Mutations in a nanobody against ADP-dependent glucokinase-like protein

Target, ADP-dependent glucokinase-like from Gnathostomata (possibly a single domain): VNACVDVVLSGVKLLEALGLEPGDGKNHAVLSSRQDLQEAFAHFMGKGAAAERFFSDAEAFRHIARTAAEFPGAQLYVGGNAALIGQKLAANPELKILLCGPVGPKLHELLDDNVVVPPESMQERDEFHLILEYQAGEEWGPVRAPNANRFIFSHDLSNGALNTLEVFVSSLDEFQPDLVVLSGLHMMEGQSKEMRQRRLME

Starting nanobody (numbered sequentially, not by an antibody scheme): QVQLVESGGGLVQAGGSLRLSCAASGSTLSTYSVGWYRQAPGKERELVAAIFSDGDITYYADSVKGRFTISRDNAKNTVYLQMNSLKPEDTAVYYCAARSAYSTKTYWGQGTQVTVSS

Computed backbone of the complex, before any changes:
Amino acid sequence: VNACVDVVLSGVKLLEALGLEPGDGKNHAVLSSRQDLQEAFAHFMGKGAAAERFFSDAEAFRHIARTAAEFPGAQLYVGGNAALIGQKLAANPELKILLCGPVGPKLHELLDDNVVVPPESMQERDEFHLILEYQAGEEWGPVRAPNANRFIFSHDLSNGALNTLEVFVSSLDEFQPDLVVLSGLHMMEGQSKEMRQRRLME
Amino acid sequence: QVQLVESGGGLVQAGGSLRLSCAASGSTLSTYSVGWYRQAPGKERELVAAIFSDGDITYYADSVKGRFTISRDNAKNTVYLQMNSLKPEDTAVYYCAARSAYSTKTYWGQGTQVTVSS
Repeated sequence: VNACVDVVLSGVKLLEALGLEPGDGKNHAVLSSRQDLQEAFAHFMGKGAAAERFFSDAEAFRHIARTAAEFPGAQLYVGGNAALIGQKLAANPELKILLCGPVGPKLHELLDDNVVVPPESMQERDEFHLILEYQAGEEWGPVRAPNANRFIFSHDLSNGALNTLEVFVSSLDEFQPDLVVLSGLHMMEGQSKEMRQRRLME
Repeated sequence: QVQLVESGGGLVQAGGSLRLSCAASGSTLSTYSVGWYRQAPGKERELVAAIFSDGDITYYADSVKGRFTISRDNAKNTVYLQMNSLKPEDTAVYYCAARSAYSTKTYWGQGTQVTVSS
């Protein structure tokens, strides 16, 4: 994912607010429901092992993400490789940064003013990565975490990457970048384009 | 911009009840989550209850489940915390905080003291 909002909060608190009961865990390769989320979180929390999972039900994910993003105490950060690189480079005021990734209103608010987002890259809704933390010794029903770690899940769409590339290509003539950074598809990793005074980011 | 003012704190004997209010001005709370936090001397501020913009979703800390109830009155732009069966360990300054689904900013009230005597 090139651009998103990372939402960091307590996993146990979120799942309890969603009405999910603590219980035994099961490993799921893909999460298709709140029950799958509960089971996978319990499984990895009990091992103290980090995990990342795709959540396949877009509507259910959207409801979970909204609850997480407005959860009191949740921390929201710029996420996604392209957005993070752009945000880091924006600390240099001499650089003009164009971010062609999907940017919703929360991500736009988090990004430095020096990061320019093409209108075609703006979205009505944010892409979220949900980062559920737990602490060493934390309990949730029969589950006890042996150490602190985190469980990450998201609903990333590969079609968004294709639209991002299309906006990027259409922007090249106007923006005239000195440097192009491509993230998330390692096909062009390490390649350099013309270096001048400006930088472009996907 | 939302401004939050807590009220309803005071001194109460163990086993008693108090109702805290968090009144908002400057913006409506209907699209905000509102959390009640408490902070006892020498301790970190802790979240005890929250009500989300979807008013059917609430959260309670284990220490207050069954004793505290959070509710929202959108007509009065106010969130309440009904505190029953109060214990001396509930003694703290109680703060309300609001967070919108549409912004990254959290707005805090100034706090109201609750003291529970044994």

All structures and effects on binding described here were predicted by computation, not measured.

1. The first mutant combined S33D in CDR1 with S103N in CDR3. Nanobody S33 had rested against target E70 and hydrogen-bonded to its backbone, while S103 had hydrogen-bonded to target E109 and, through its own backbone, to target K106. The pair was predicted to weaken binding severely, and the starting design remained the current lead. No reliable complex emerged. An aspartate beside E70 would bring two negative charges together, a plausible cause, although S103N may also have contributed.

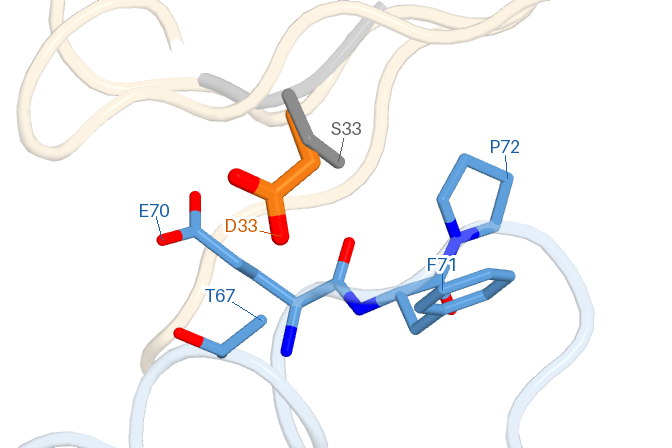
S33D near target T67, E70, F71 and P72, with the mutant laid onto the earlier design's pose (old side chain gray, new side chain orange, target residues blue). In every panel, a dashed line is a polar contact in that particular model; the discussion ignores those that don't recur across predictions.

2. S33K was paired with the CDR3 mutation R99G. Both original residues had lain against target E70, and R99 had also hydrogen-bonded to the target backbone at A69 and A74. This mutant came out far behind in the prediction and was dropped. It could not be placed on the target with confidence. Lysine complements E70 in charge but may have been too long for this position, while glycine would have removed the arginine's hydrogen bonds and made the loop more flexible.

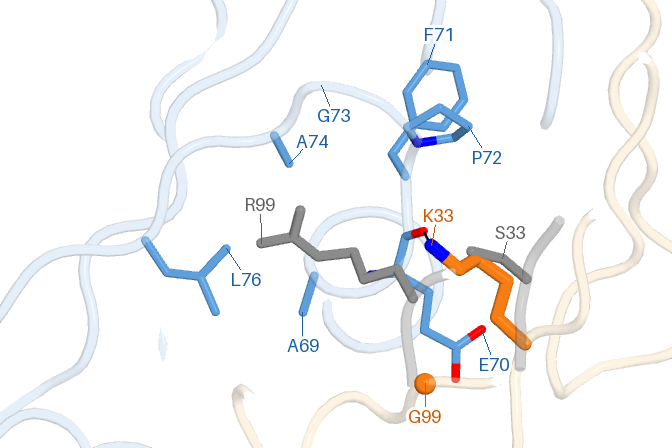
R99G and S33K beside the target segment A69 to A74 and L76.

3. S100W and A101Y introduced adjacent aromatic residues into CDR3. S100 had only grazed target K106, and the backbone of A101 had hydrogen-bonded to that same lysine. The result was a much poorer predicted binder, so the current lead was unchanged. The binding mode was uncertain, possibly because the loop could not hold two large rings in place of small side chains while lying close to the target.

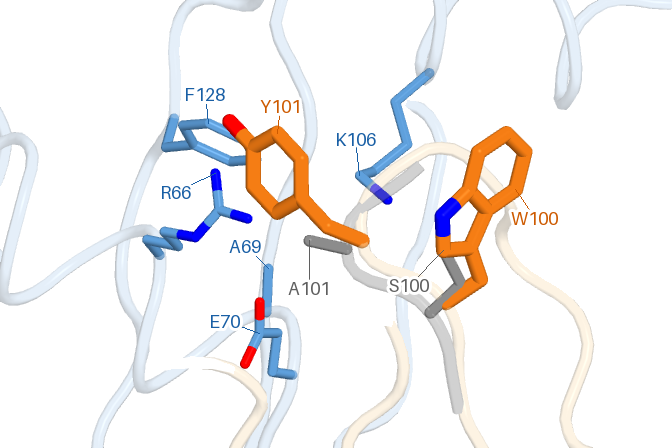
A101Y and S100W with target R66, A69, E70, K106 and F128.

4. The CDR2 mutation F52Y was made together with S103I. F52 had been nestled among target T67, E70, F71 and P72, and the hydroxyl of S103 had bonded to target E109. The mutant underperformed badly in silico and was not kept. Its position on the target was unresolved. Tyrosine may have pushed a hydroxyl into a closely packed site, and isoleucine could not have supplied the side-chain bond to E109; either might explain the loss.

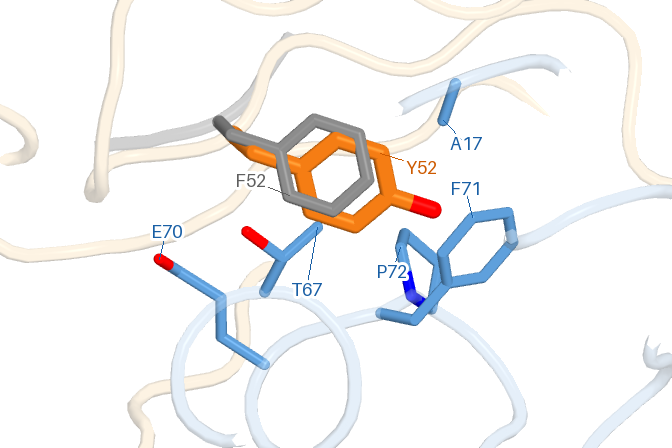
F52Y among target A17, T67, E70, F71 and P72, with the mutant laid onto the earlier design's pose.

5. S103R and T104W enlarged two CDR3 residues facing a target helix. S103 had bonded to target K106 and E109, while T104 had touched target L110 and made a backbone hydrogen bond to E109. A large loss of binding was predicted, leaving the starting design in place. No dependable pose was found. Arginine could in principle pair with E109, but the added bulk of the two residues may have kept the loop backbone from reaching the helix.

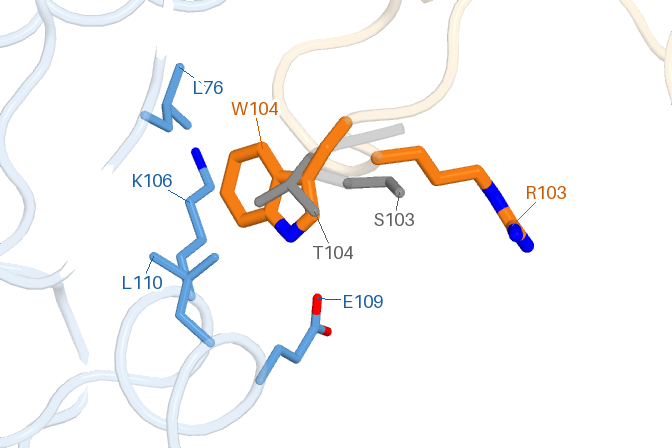
T104W and S103R facing target L76, K106, E109 and L110.

6. S33A was combined with T106L in CDR3. S33 had hydrogen-bonded to the backbone of target E70, whereas nanobody T106 had made no persistent contact. This mutant outperformed the starting design in silico and became the current lead. A33 still lay against E70, without the hydrogen bond, and L106 reached target P72. Elsewhere in the nanobody, L47 shifted from P72 to target F71, F52 left P72, T104 gained contact with target K106, and R99 lost its bond to target A69. The S33 hydroxyl was evidently dispensable in this combination. Leucine against the nonpolar proline ring offered a plausible source of the gain, though neither mutation was tested alone.

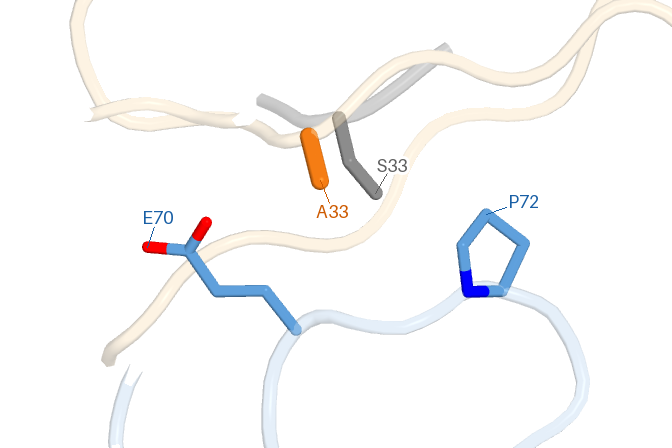
S33A next to target E70 and P72.

7. R99S and A101S were then made in the new lead. R99 had lain along target E70 and hydrogen-bonded to the target backbone at F71 and A74; A101 had touched E70 and bonded through its backbone to target K106. The mutant came out behind in the prediction and was set aside. S99 bonded only to the E70 backbone, while S101 kept the K106 bond and touched target R66. Nanobody F52 regained target P72, but L106 lost it, and T104 withdrew from target L76 and K106. Serine was probably too short to replace arginine as a tether to the target loop.

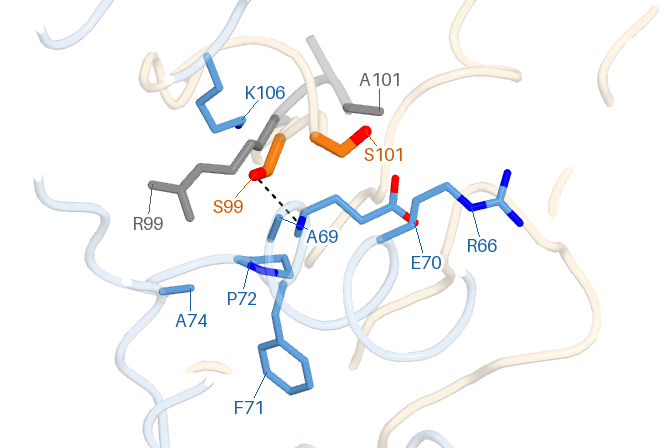
R99S and A101S with target R66, A69 to P72, A74 and K106.

8. Y102E and L106K placed charges in CDR3. Y102 had only brushed target P105 and K106, and nanobody L106 had sat against target P72. These mutations were predicted to weaken binding greatly and were not retained. The new lysine kept contact with P72 and hydrogen-bonded to its backbone, while E102 lay at the margin of target K106 and E109. Nanobody L47 and F52 gained contact with P72, and Y59 lost target A17. The contacts did not readily explain so large a drop. Partial burial of the lysine's charge, or repulsion between E102 and E109, may have played a part.

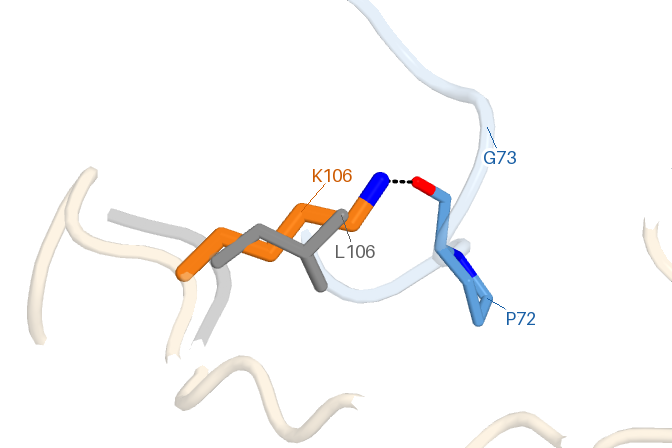
L106K beside target P72 and G73.

9. A33H and the CDR2 mutation A50Y replaced two alanines with rings. A33 had contacted target E70, and A50 had been just within reach of target P72. The mutant was a far poorer predicted binder than the current lead, which was kept. The prediction did not settle on a credible complex, perhaps because the rings occupied space needed by the target's E70 to P72 segment. Aspartate, lysine and histidine at position 33 had now all appeared in unfavorable pairs, consistent with limited room there.

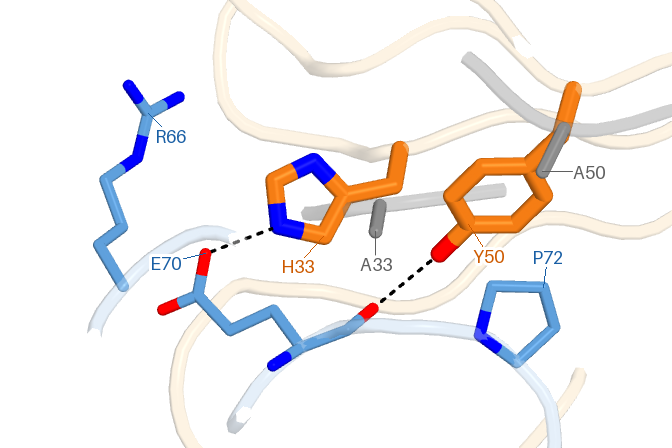
A33H and A50Y with target R66, E70 and P72.

10. S53T in CDR2 was paired with A101S. S53 had hydrogen-bonded to target E70 through both side chain and backbone, and A101 had touched E70 and made a backbone bond to target K106. The pair was predicted to strengthen binding and was carried forward. T53 preserved the serine's bonds and also packed against E70, while S101 kept the alanine's contacts. Nanobody Y59 lost target A17, and S100 lost a backbone bond to K106. Threonine's extra methyl group may have improved the fit without sacrificing the hydroxyl. The presence of A101S here also suggested that R99S had been the costly mutation in mutant 7.

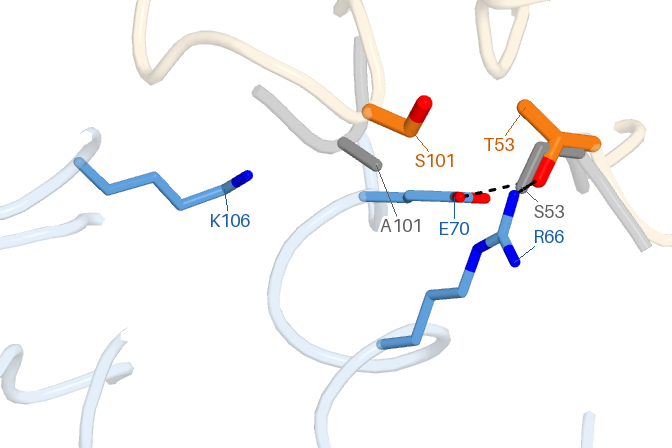
S53T and A101S near target R66, E70 and K106.

11. F52I and T104S each shrank a side chain. F52 had spanned target A17, T67, E70 and F71. T104 had fitted against target L76, K106, E109 and L110, bonding to E109 through both backbone and hydroxyl. This mutant underperformed the current lead in silico and was discarded. I52 reached only T67, and S104 kept its hydrogen bonds and the leucine contacts but no longer packed against K106 or E109. Nanobody R99 regained its bond to target A69, while D54 lost one to target H63. Reduced packing at one or both mutated sites was the likely cause.

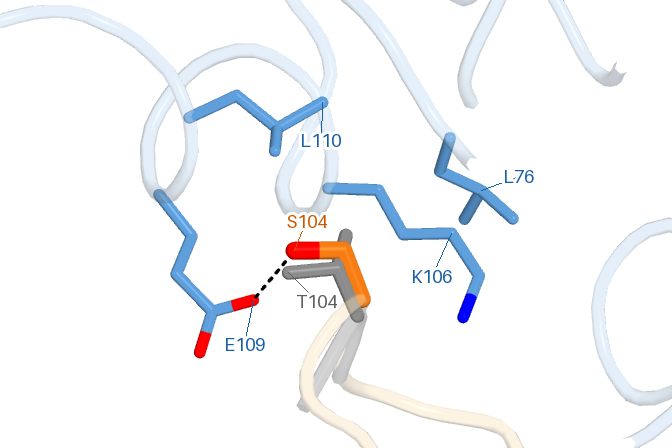
T104S with target L76, K106, E109 and L110.

12. F52Y was next combined with S101G. F52 had covered the target patch formed by A17, T67, E70 and F71, while S101 had touched target E70 and bonded through its backbone to target K106. The prediction put this mutant far behind, and the current lead stood. No trustworthy arrangement of the two proteins was obtained. Since mutant 4 had behaved similarly with a different second mutation, the site probably accommodated the tyrosine hydroxyl poorly, although glycine could also have loosened CDR3.

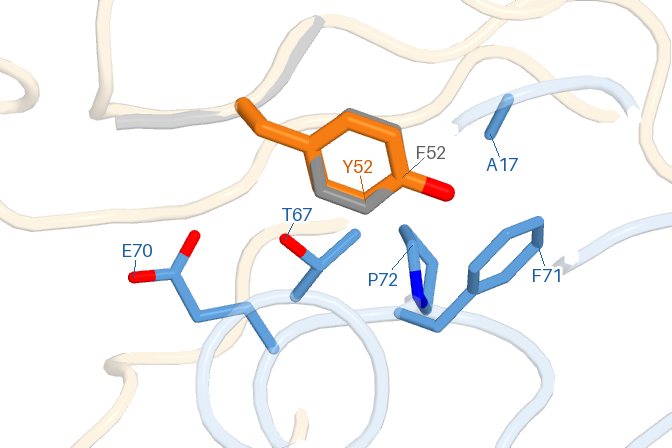
F52Y laid onto the earlier design's pose, with target A17, T67, E70, F71 and P72.

13. G55P in CDR2 accompanied T104V. G55 had made no lasting target contact, whereas T104 had packed against target L76, K106, E109 and L110 and hydrogen-bonded to E109. The mutant was a better predicted binder and took over as the current lead. V104 retained the packing and the backbone bond, giving up the hydroxyl's bond to E109, and P55 stayed clear of the target. Nanobody A50 lost target P72, and F52 lost target E70. Valine resembles threonine in shape but is nonpolar, which may have suited the two target leucines; together with mutant 11, this suggested that filling the site mattered more than the hydroxyl. Proline might also have helped by stiffening CDR2.

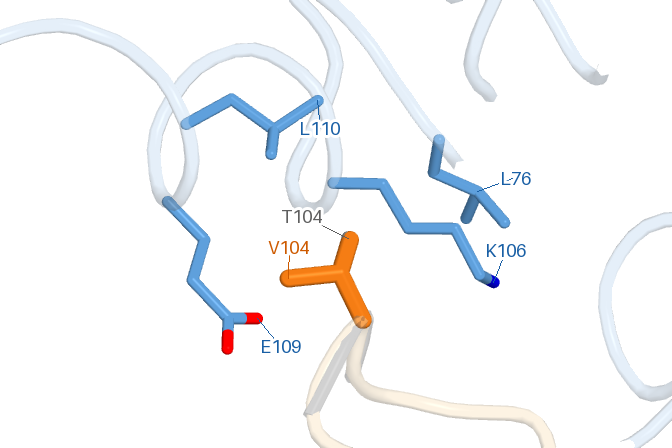
T104V against target L76, K106, E109 and L110.

14. G35D in CDR1 was made with S103V. G35 had scarcely contacted target P72, and S103 had hydrogen-bonded to target E109. Predicted binding fell sharply, and neither mutation was adopted. D35 pressed against P72, while V103 lost the E109 bond and made a backbone bond to target K106. Framework residue Y37 lost both its contact with P72 and its bond to the backbone of target G73. Nanobody L47 moved from target F71 to P72, and A50 and F52 regained P72 and E70, respectively. A carboxylate against the proline may have displaced Y37, and losing the serine hydroxyl may have added to the cost.

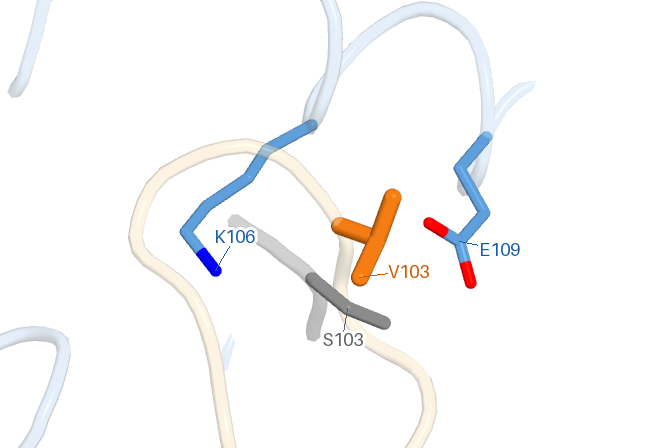
S103V near target K106 and E109.

15. R99L and L106S altered both ends of CDR3. R99 had lain against target E70 and bonded to the backbone of target F71 and A74, and nanobody L106 had contacted target P72. The mutant came out behind the current lead in the prediction and was not taken forward. L99 touched P72 but made none of the arginine's bonds, and S106 had no stable contact. Nanobody L47 and A50 picked up P72, and F52 picked up E70, but V104 lost target L76. As in mutant 7, other packing apparently did not make up for losing the arginine and the leucine contact at position 106.

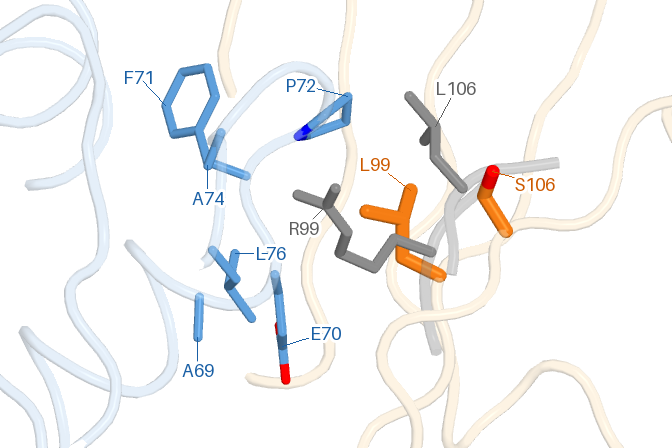
R99L and L106S with target A69 to P72, A74 and L76.

The best design overall was mutant 13, which carried S33A, S53T, G55P, A101S, T104V and T106L. It far outperformed the starting nanobody in silico, and its interface was predicted with confidence.

Final nanobody: QVQLVESGGGLVQAGGSLRLSCAASGSTLSTYAVGWYRQAPGKERELVAAIFTDPDITYYADSVKGRFTISRDNAKNTVYLQMNSLKPEDTAVYYCAARSSYSVKLYWGQGTQVTVSS

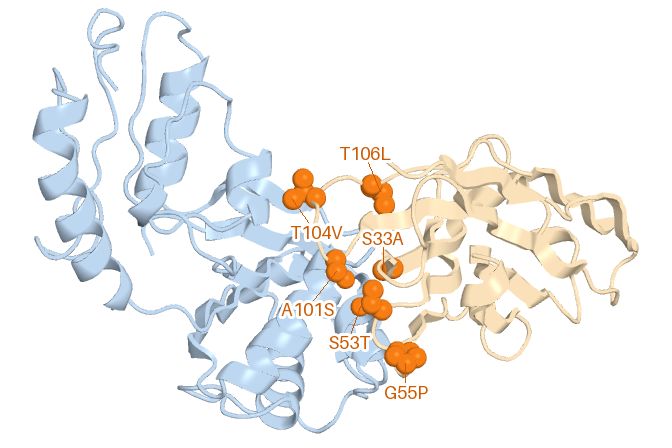
The whole final complex, with the target in pale blue, the nanobody in pale orange and the side chains that differ from the start as orange spheres.

The predictions favored a close fit around target E70, F71 and P72. At E70 this meant a small residue at nanobody position 33, threonine at 53 (also bonded to target R66) and a small residue such as serine at 101. Arginine was preferred at 99, where it reached the target backbone at F71 and A74. Phenylalanine at 52 covered target A17, T67 and F71, supported by nanobody L47, I57 and Y59, while Y37 and leucine at 106 met P72. Along the target helix bearing E109, the preferred residues were serine at 103, bonded to that glutamate, and valine at 104, against target L76 and L110. Nanobody D54 bonded to target H63, and K65 formed a salt bridge with target E16 despite the nearby like charge of nanobody D62; these residues were never varied.

The predictions disfavored charged or bulky residues at 33, aspartate at 35, large side chains at 50, 100, 101 and 104, polar residues in place of leucine at 106, and every tested replacement of F52, R99 or S103. All mutations were made in pairs, so these single-position preferences remained inferences. Overall, the modelled gains came with modest changes that preserved the close fit and added nonpolar surface.